The target is dTMP kinase from Pentapetalae: MISSYLANQSNLDDRAIHLLFSAIRWEKRSLMESKLRSGTTLIVDRYSFSGVAFSSAKGLDMKWCKAPEAGLLAPDVVIYLDISRAAERGGYGGERYEKLEFQKKVAQSYTTLQDSTWKIVDATLPIEIVEEQLRRIVVECVMTCHKGKPFAHLWQN

The starting binder is a nanobody: QVQLVESGGGLVQAGDSLRLACAASGITFSIIVMGWFRQAPGKEREYIARITISNGITYYADSVKGRYTISRDNAKNTAYLQMNSLKPEDTANYYCAALRAYLDDGMIALNLYWGQGTQVTVSS

Computed backbone of the complex, before any changes:
Amino acid sequence: MISSYLANQSNLDDRAIHLLFSAIRWEKRSLMESKLRSGTTLIVDRYSFSGVAFSSAKGLDMKWCKAPEAGLLAPDVVIYLDISRAAERGGYGGERYEKLEFQKKVAQSYTTLQDSTWKIVDATLPIEIVEEQLRRIVVECVMTCHKGKPFAHLWQN
Amino acid sequence: QVQLVESGGGLVQAGDSLRLACAASGITFSIIVMGWFRQAPGKEREYIARITISNGITYYADSVKGRYTISRDNAKNTAYLQMNSLKPEDTANYYCAALRAYLDDGMIALNLYWGQGTQVTVSS
Repeated sequence: MISSYLANQSNLDDRAIHLLFSAIRWEKRSLMESKLRSGTTLIVDRYSFSGVAFSSAKGLDMKWCKAPEAGLLAPDVVIYLDISRAAERGGYGGERYEKLEFQKKVAQSYTTLQDSTWKIVDATLPIEIVEEQLRRIVVECVMTCHKGKPFAHLWQN
Repeated sequence: QVQLVESGGGLVQAGDSLRLACAASGITFSIIVMGWFRQAPGKEREYIARITISNGITYYADSVKGRYTISRDNAKNTAYLQMNSLKPEDTANYYCAALRAYLDDGMIALNLYWGQGTQVTVSS
């Protein structure tokens, strides 16, 4: 419900949008824990890192953006699809220049958020090569399964 | 939802070859990877080989590289492990595994399914 509402809104306050996405992640937490405890691996498309990076790029304070996410499940692996080389080669038209500058701010925010769990993948490579790199990362994670590892939580340090 | 049946194990002499088969049944259309593990007595389970169903790309652990070959027959939902130049240290229970991927509540869920294992014993 909340995600469908957000997909159809274009003029919400940036703080409201940020908090609504945080609420969606909290709504899913207990389900994710249950699936993880049963032995299922979950791939989550866009998570707290995206929420923080995009909101920070819009001018919201990063500490404020991280606060409502603190205590959510931390991923075992974060796969970051880096398009920075494509952005460097992109056209610099007036309208596209503003979108390029925003994407640079998002990329800067991701750099600040990175830690040892991140795997950086060059997303400007041919799609077949990117797909194989992603498959390798995911399969290795699943095959080396962290038995008995306690859940980690975001941004409590 | 996915059942895996291994076959082809047995007792052989050092230097011999064996071919293991793993037939998958159930919800097989969403299997993206099939692979093999082995567990020798008193040791942890070792990941030794895998094959990607869609494009046939393979991986081998260093302990078996050059001696083992994994292949697939997608029409039969079966993976094969050809084991050549067998050594006594290859003695283990060999397990087939299949990784199934599907959508669940807007997330991609991955489940790893296991066979019951087939014993390979290599005598000197």

Both chains are numbered sequentially, without an antibody scheme. All structures and outcomes here are computed, and none has been measured.

The site has three parts. Along a target strand, binder I108 and L110 form backbone hydrogen bonds with I43 and T41. Beside it, binder M107 lies against target M32, L42 and V44, while binder D104 pairs with K35. The target helix spanning E132 to M143 meets CDR2, framework residues F37 and Y47, and L112 of CDR3. The starting binder is the first template, and each mutant derives from the best design so far.

Applied to the template, Y59F/L99I/D104E is predicted to favor binding. In CDR3, L99 only grazes the helix, whereas β-branched I99 settles against target V139, V142 and M143. The longer E104 keeps the salt bridge to target K35 and adds packing, while position 59 makes no steady contact. Closer nonpolar fit is a plausible cause, though no substitution is isolated. All three carry forward.

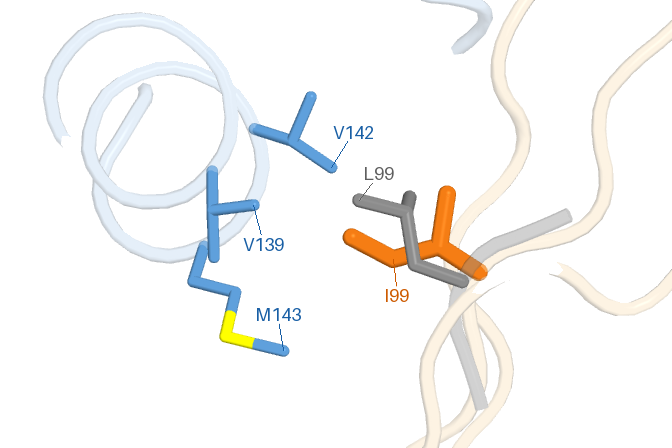
L99I beside target V139, V142 and M143, with the old side chain gray, the new one orange and target residues blue. Only one of the repeated predictions is pictured each time, with dashes for its possible hydrogen bonds; the text follows the consensus of the predictions, so the two can differ.

Once T52A/I108M/L112G is introduced, the modelled interaction is essentially unaltered. Binder M108 keeps the backbone bond and packing with target I43. G112 gives up most contact with target V142 and M143, while A52 rests more closely on R135. Gains and losses may cancel, and the template stays.

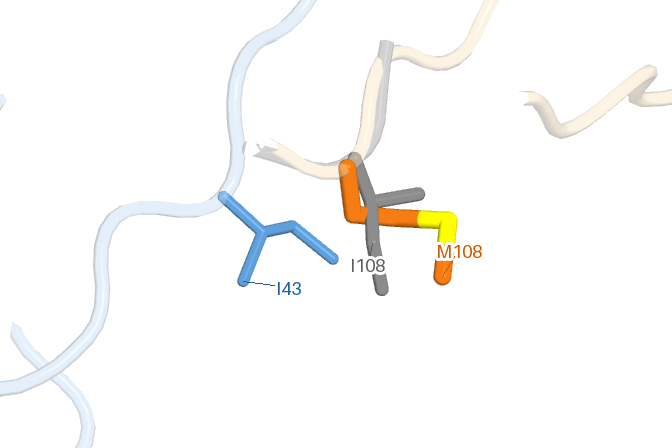
I108M beside target I43.

The T52Y/M107W mutant is predicted to bind more tightly than the template. The indole of W107 retains methionine's partners and also reaches target K28, L31 and K35. In CDR2, Y52 lies against target R135 and V139, where threonine only brushed R135. Both rings probably bury more nonpolar surface, including the aliphatic stems of lysine and arginine. The pair carries forward.

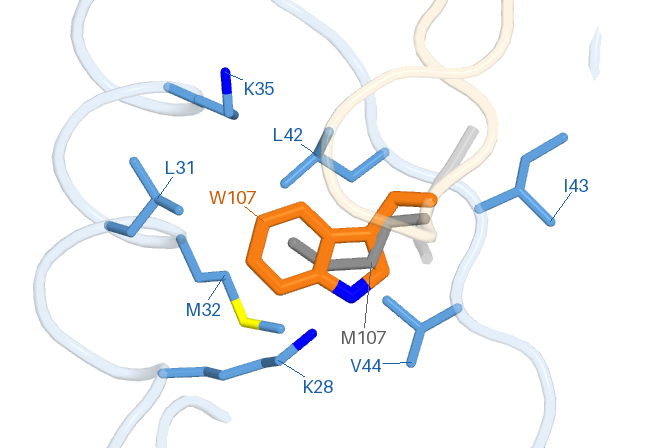
M107W among target K28, L31, M32, K35, L42, I43 and V44.

The binder bearing I99G/Y102W/D105L is expected to hold the target far less well, and cannot be placed reliably. Glycine removes the side chain that meets target V139, V142 and M143, leucine cannot reproduce the salt bridge from D105 to target K35, and tryptophan enlarges a residue that skims target T40. Any of these could contribute.

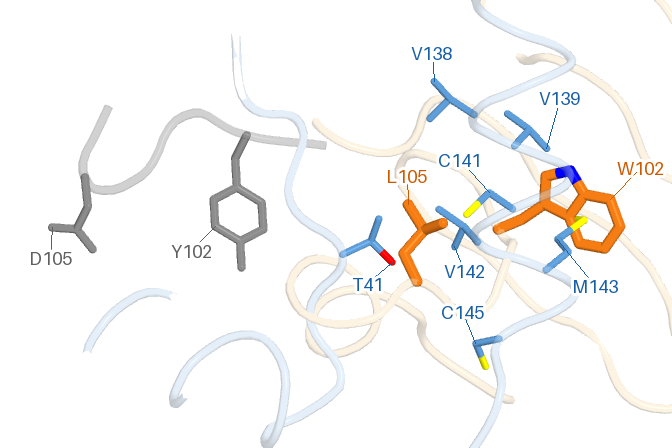
D105L and Y102W laid onto the template's pose, with target residues including T41, V138, V142 and M143.

Incorporating S30N/V33A leaves predicted affinity about the same. In CDR1, position 30 has no steady target contact in either form, and alanine at 33 reaches target V139 as valine does. The template is kept.

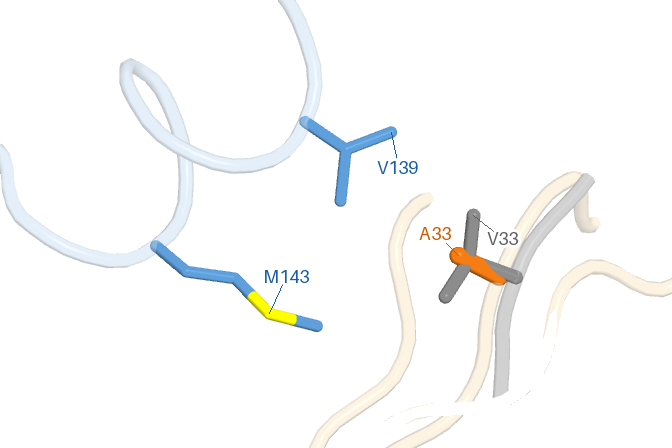
V33A beside target V139 and M143.

Applied to the template, S30N/I57G is computed to be binding-neutral. N30 again makes no steady contact, and binder I57 only grazes target E132, so glycine has little to forfeit. Nearby, binder R50 loses both a salt bridge to target E140 and a potentially repulsive approach to R136. Neither substitution is adopted.

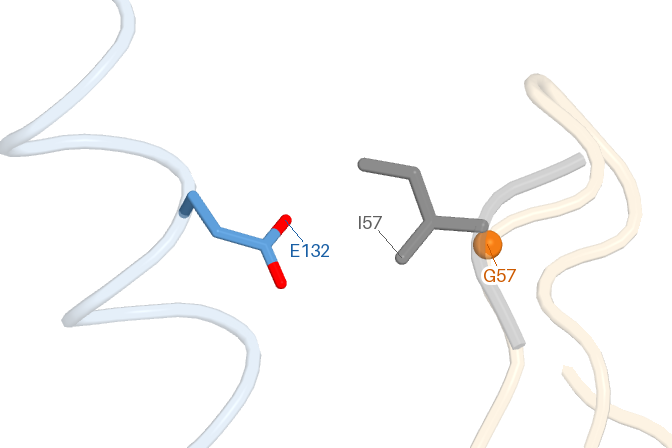
I57G beside target E132.

Once V33A/I57G/L103Y is introduced, the predicted interaction strengthens. A33 still meets target V139, and neither G57 nor Y103 makes steady contact, so direct contacts do not explain the gain. Elsewhere, binder Y47 and L112 close onto target M143. Only L103Y is previously untried, but the combination may matter. This mutant becomes the template.

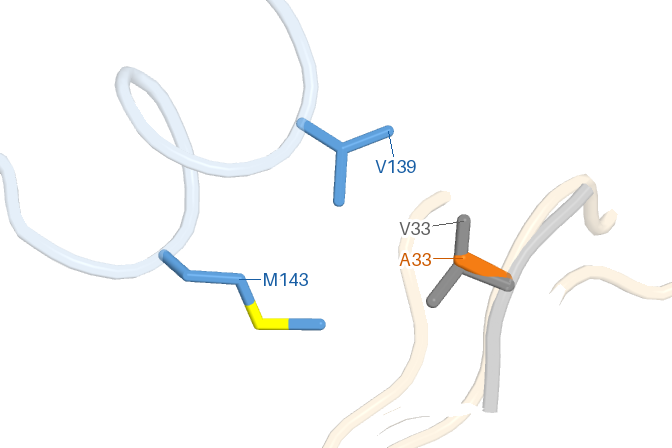
V33A with target V139 and M143.

The Y52F/I99V/Y102L mutant is about level with the template in predicted binding. F52 keeps target R135 and V139 and adds E132 and R136, suggesting that the hydroxyl is dispensable. The shorter V99 loses target V139, and L102 loses a marginal touch on T40. The template stands.

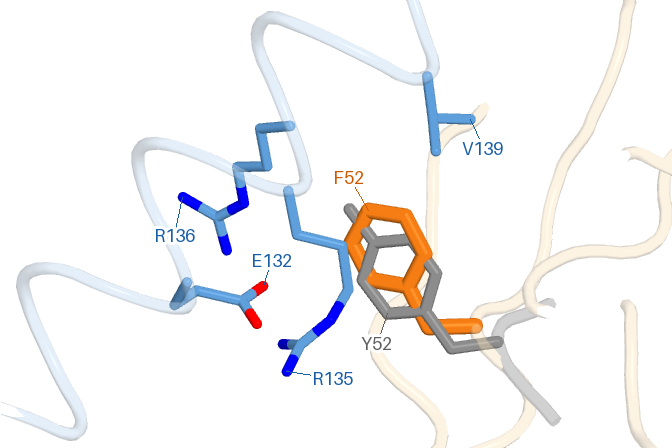
Y52F beside target E132, R135, R136 and V139.

The binder bearing G35D/L112E is predicted to adhere far worse than the template, with no dependable binding geometry. In the template, L112 rests on target M143 and G35 lies just within its reach. Carboxylates here would probably shed water without finding a compensating charge.

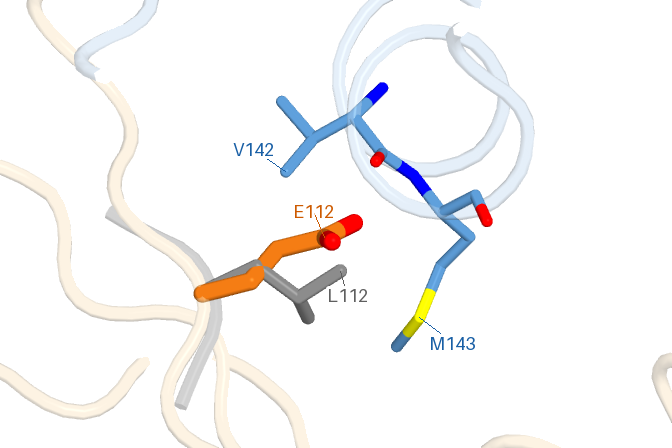
L112E laid onto the template's pose, beside target V142 and M143.

Incorporating G35R/Y52L/L110P sharply reduces predicted affinity and leaves the pose uncertain. Binder L110 pairs with the backbone of target T41 and nestles among I43, V138 and V142. Proline lacks an amide hydrogen and suits strand pairing poorly. Arginine may also crowd target M143, and position 52 loses its ring, so the cause cannot be assigned.

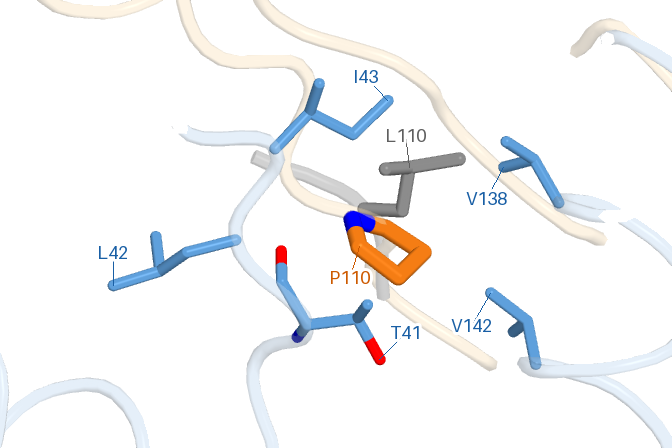
L110P laid onto the template's pose, with target T41, L42, I43, V138 and V142.

Applied to the template, Y102F/I108L/A109I is predicted to disfavor binding. L108 preserves the contacts with target I43, and I109 presses on T40 and L42, which alanine only skims. F102 loses a light contact with target T40, and binder L112 leaves M143. Extra bulk may displace CDR3, though the contacts do not establish this.

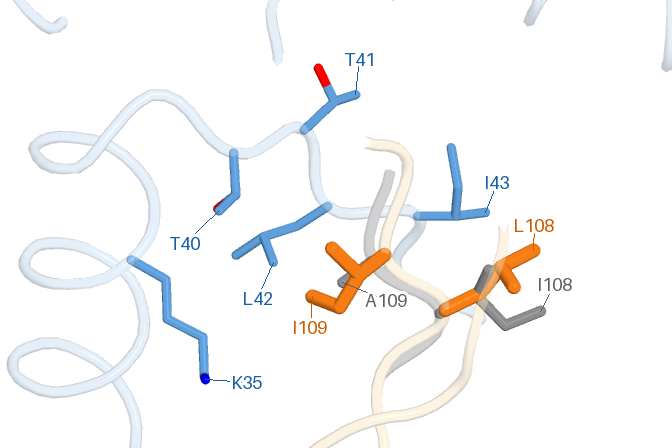
I108L and A109I beside target K35 and T40 to I43.

Once R50K/S54P/I108V is introduced, the modelled interaction weakens. V108 retains the strand pairing. K50 trades contact with target V139 for a salt bridge to E140, P54 loses a faint touch on R135, and binder Y47 and L112 both release target M143. The new ion pair apparently fails to repay the lost packing.

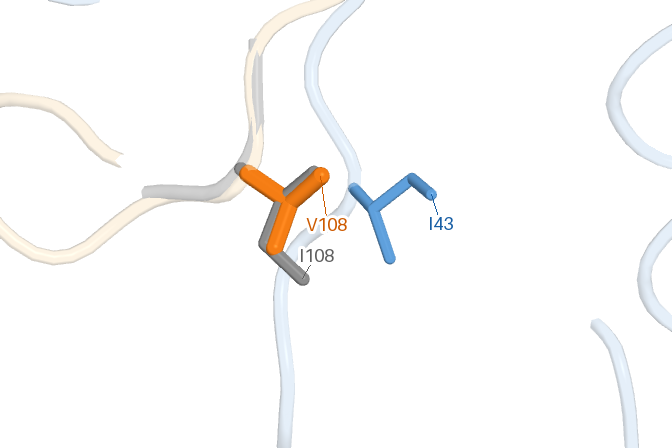
I108V beside target I43.

The Y52M/N55W/E104Y mutant is predicted to bind much like the template. M52 covers target R135 and V139 as tyrosine does, and W55 lies closer against E132 than asparagine. Binder positions 104 and 105 both lose their salt bridges to target K35, but Y104 leans on L31 and K35, perhaps in compensation. The template is unchanged.

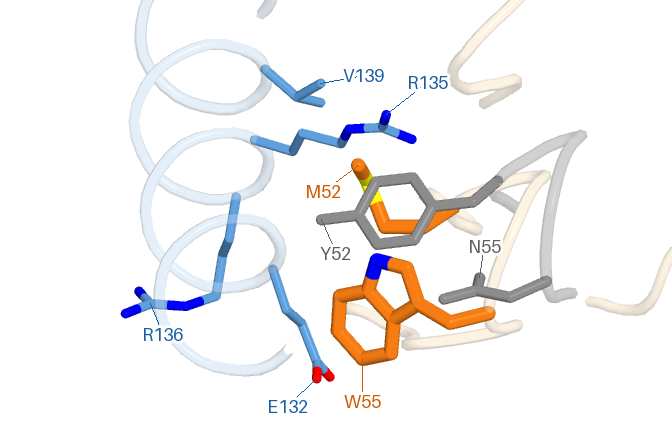
Y52M and N55W beside target E132, R135, R136 and V139.

The binder bearing Y52P/F59Y is expected to grip the target less well than the template. P52 abandons target R135 and V139, while Y59 scarcely reaches E140. Lost cover on the helix is the likelier cause, despite a new hydrogen bond from binder S54 to target R135.

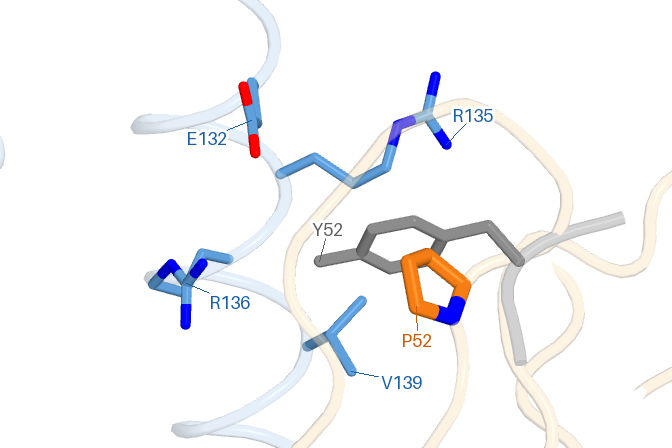
Y52P beside target E132, R135, R136 and V139.

Incorporating Y52W/N55S/E104V greatly reduces computed affinity. W52 keeps tyrosine's contacts and hydrogen-bonds to target E132, and S55 remains peripheral, but binder R50 loses target V139 and M143. V104 touches target K35 without a salt bridge. That bridge was also absent in the tolerated E104Y mutant, so its loss alone is an unlikely cause, and the size of the drop remains unexplained.

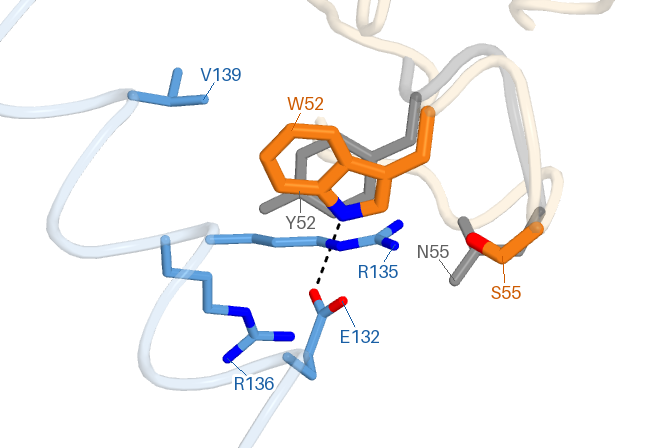
Y52W and N55S beside target E132, R135, R136 and V139.

Applied to the template, G35D/D105G/A109L is predicted to disfavor binding strongly. G105 gains a backbone hydrogen bond to target K28 but loses L31 and the K35 salt bridge. L109 reaches further than alanine, onto target K35, T40 and L42. Binder D35 makes no steady contact, Y47 and R50 leave target M143, and Y52 leaves V139, suggesting a loosened hold on the helix.

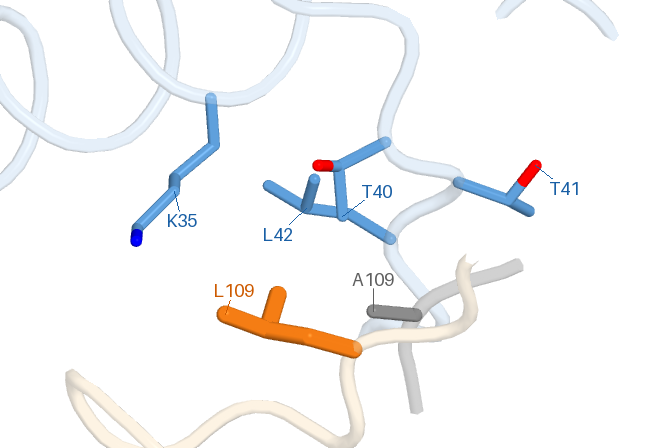
A109L beside target K35, T40, T41 and L42.

The best design carries V33A/T52Y/I57G/Y59F/L99I/L103Y/D104E/M107W and is predicted to bind far better than the start: QVQLVESGGGLVQAGDSLRLACAASGITFSIIAMGWFRQAPGKEREYIARIYISNGGTFYADSVKGRYTISRDNAKNTAYLQMNSLKPEDTANYYCAAIRAYYEDGWIALNLYWGQGTQVTVSS

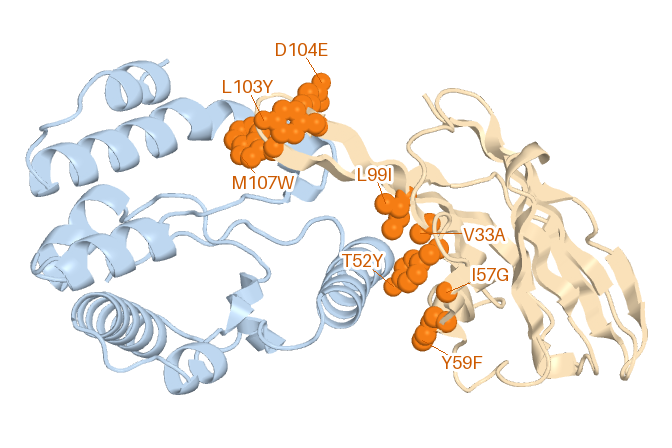
The final complex, with the target pale blue, the binder pale orange and side chains that differ from the start as orange spheres.

The predictions favor a binder that pairs with the target strand and covers the nonpolar surfaces beside it. Binder positions 108 and 110 supply the backbone bonds, with leucine at 110 adding packing and N111 hydrogen-bonding to target T40. Several aliphatic residues preserve the pairing at 108, though no such mutant improves on isoleucine. A large aromatic at 107 suits the patch around target L31, M32 and L42, and acids at 104 and 105 complement target K35, although tyrosine at 104 can be tolerated.

Against the helix, the favored designs have a β-branched hydrophobe at 99 and tyrosine, phenylalanine or methionine at 52, with binder F37, Y47, R50 and L112 gathered around target M143. The cautions all come from combined substitutions: avoid charge at binder 35 or 112, proline at 52 or 110, extra bulk at 109, and removal of the I99 side chain or the D105 carboxylate. New polar contacts appear to be a poor exchange for packing on target V139 and M143.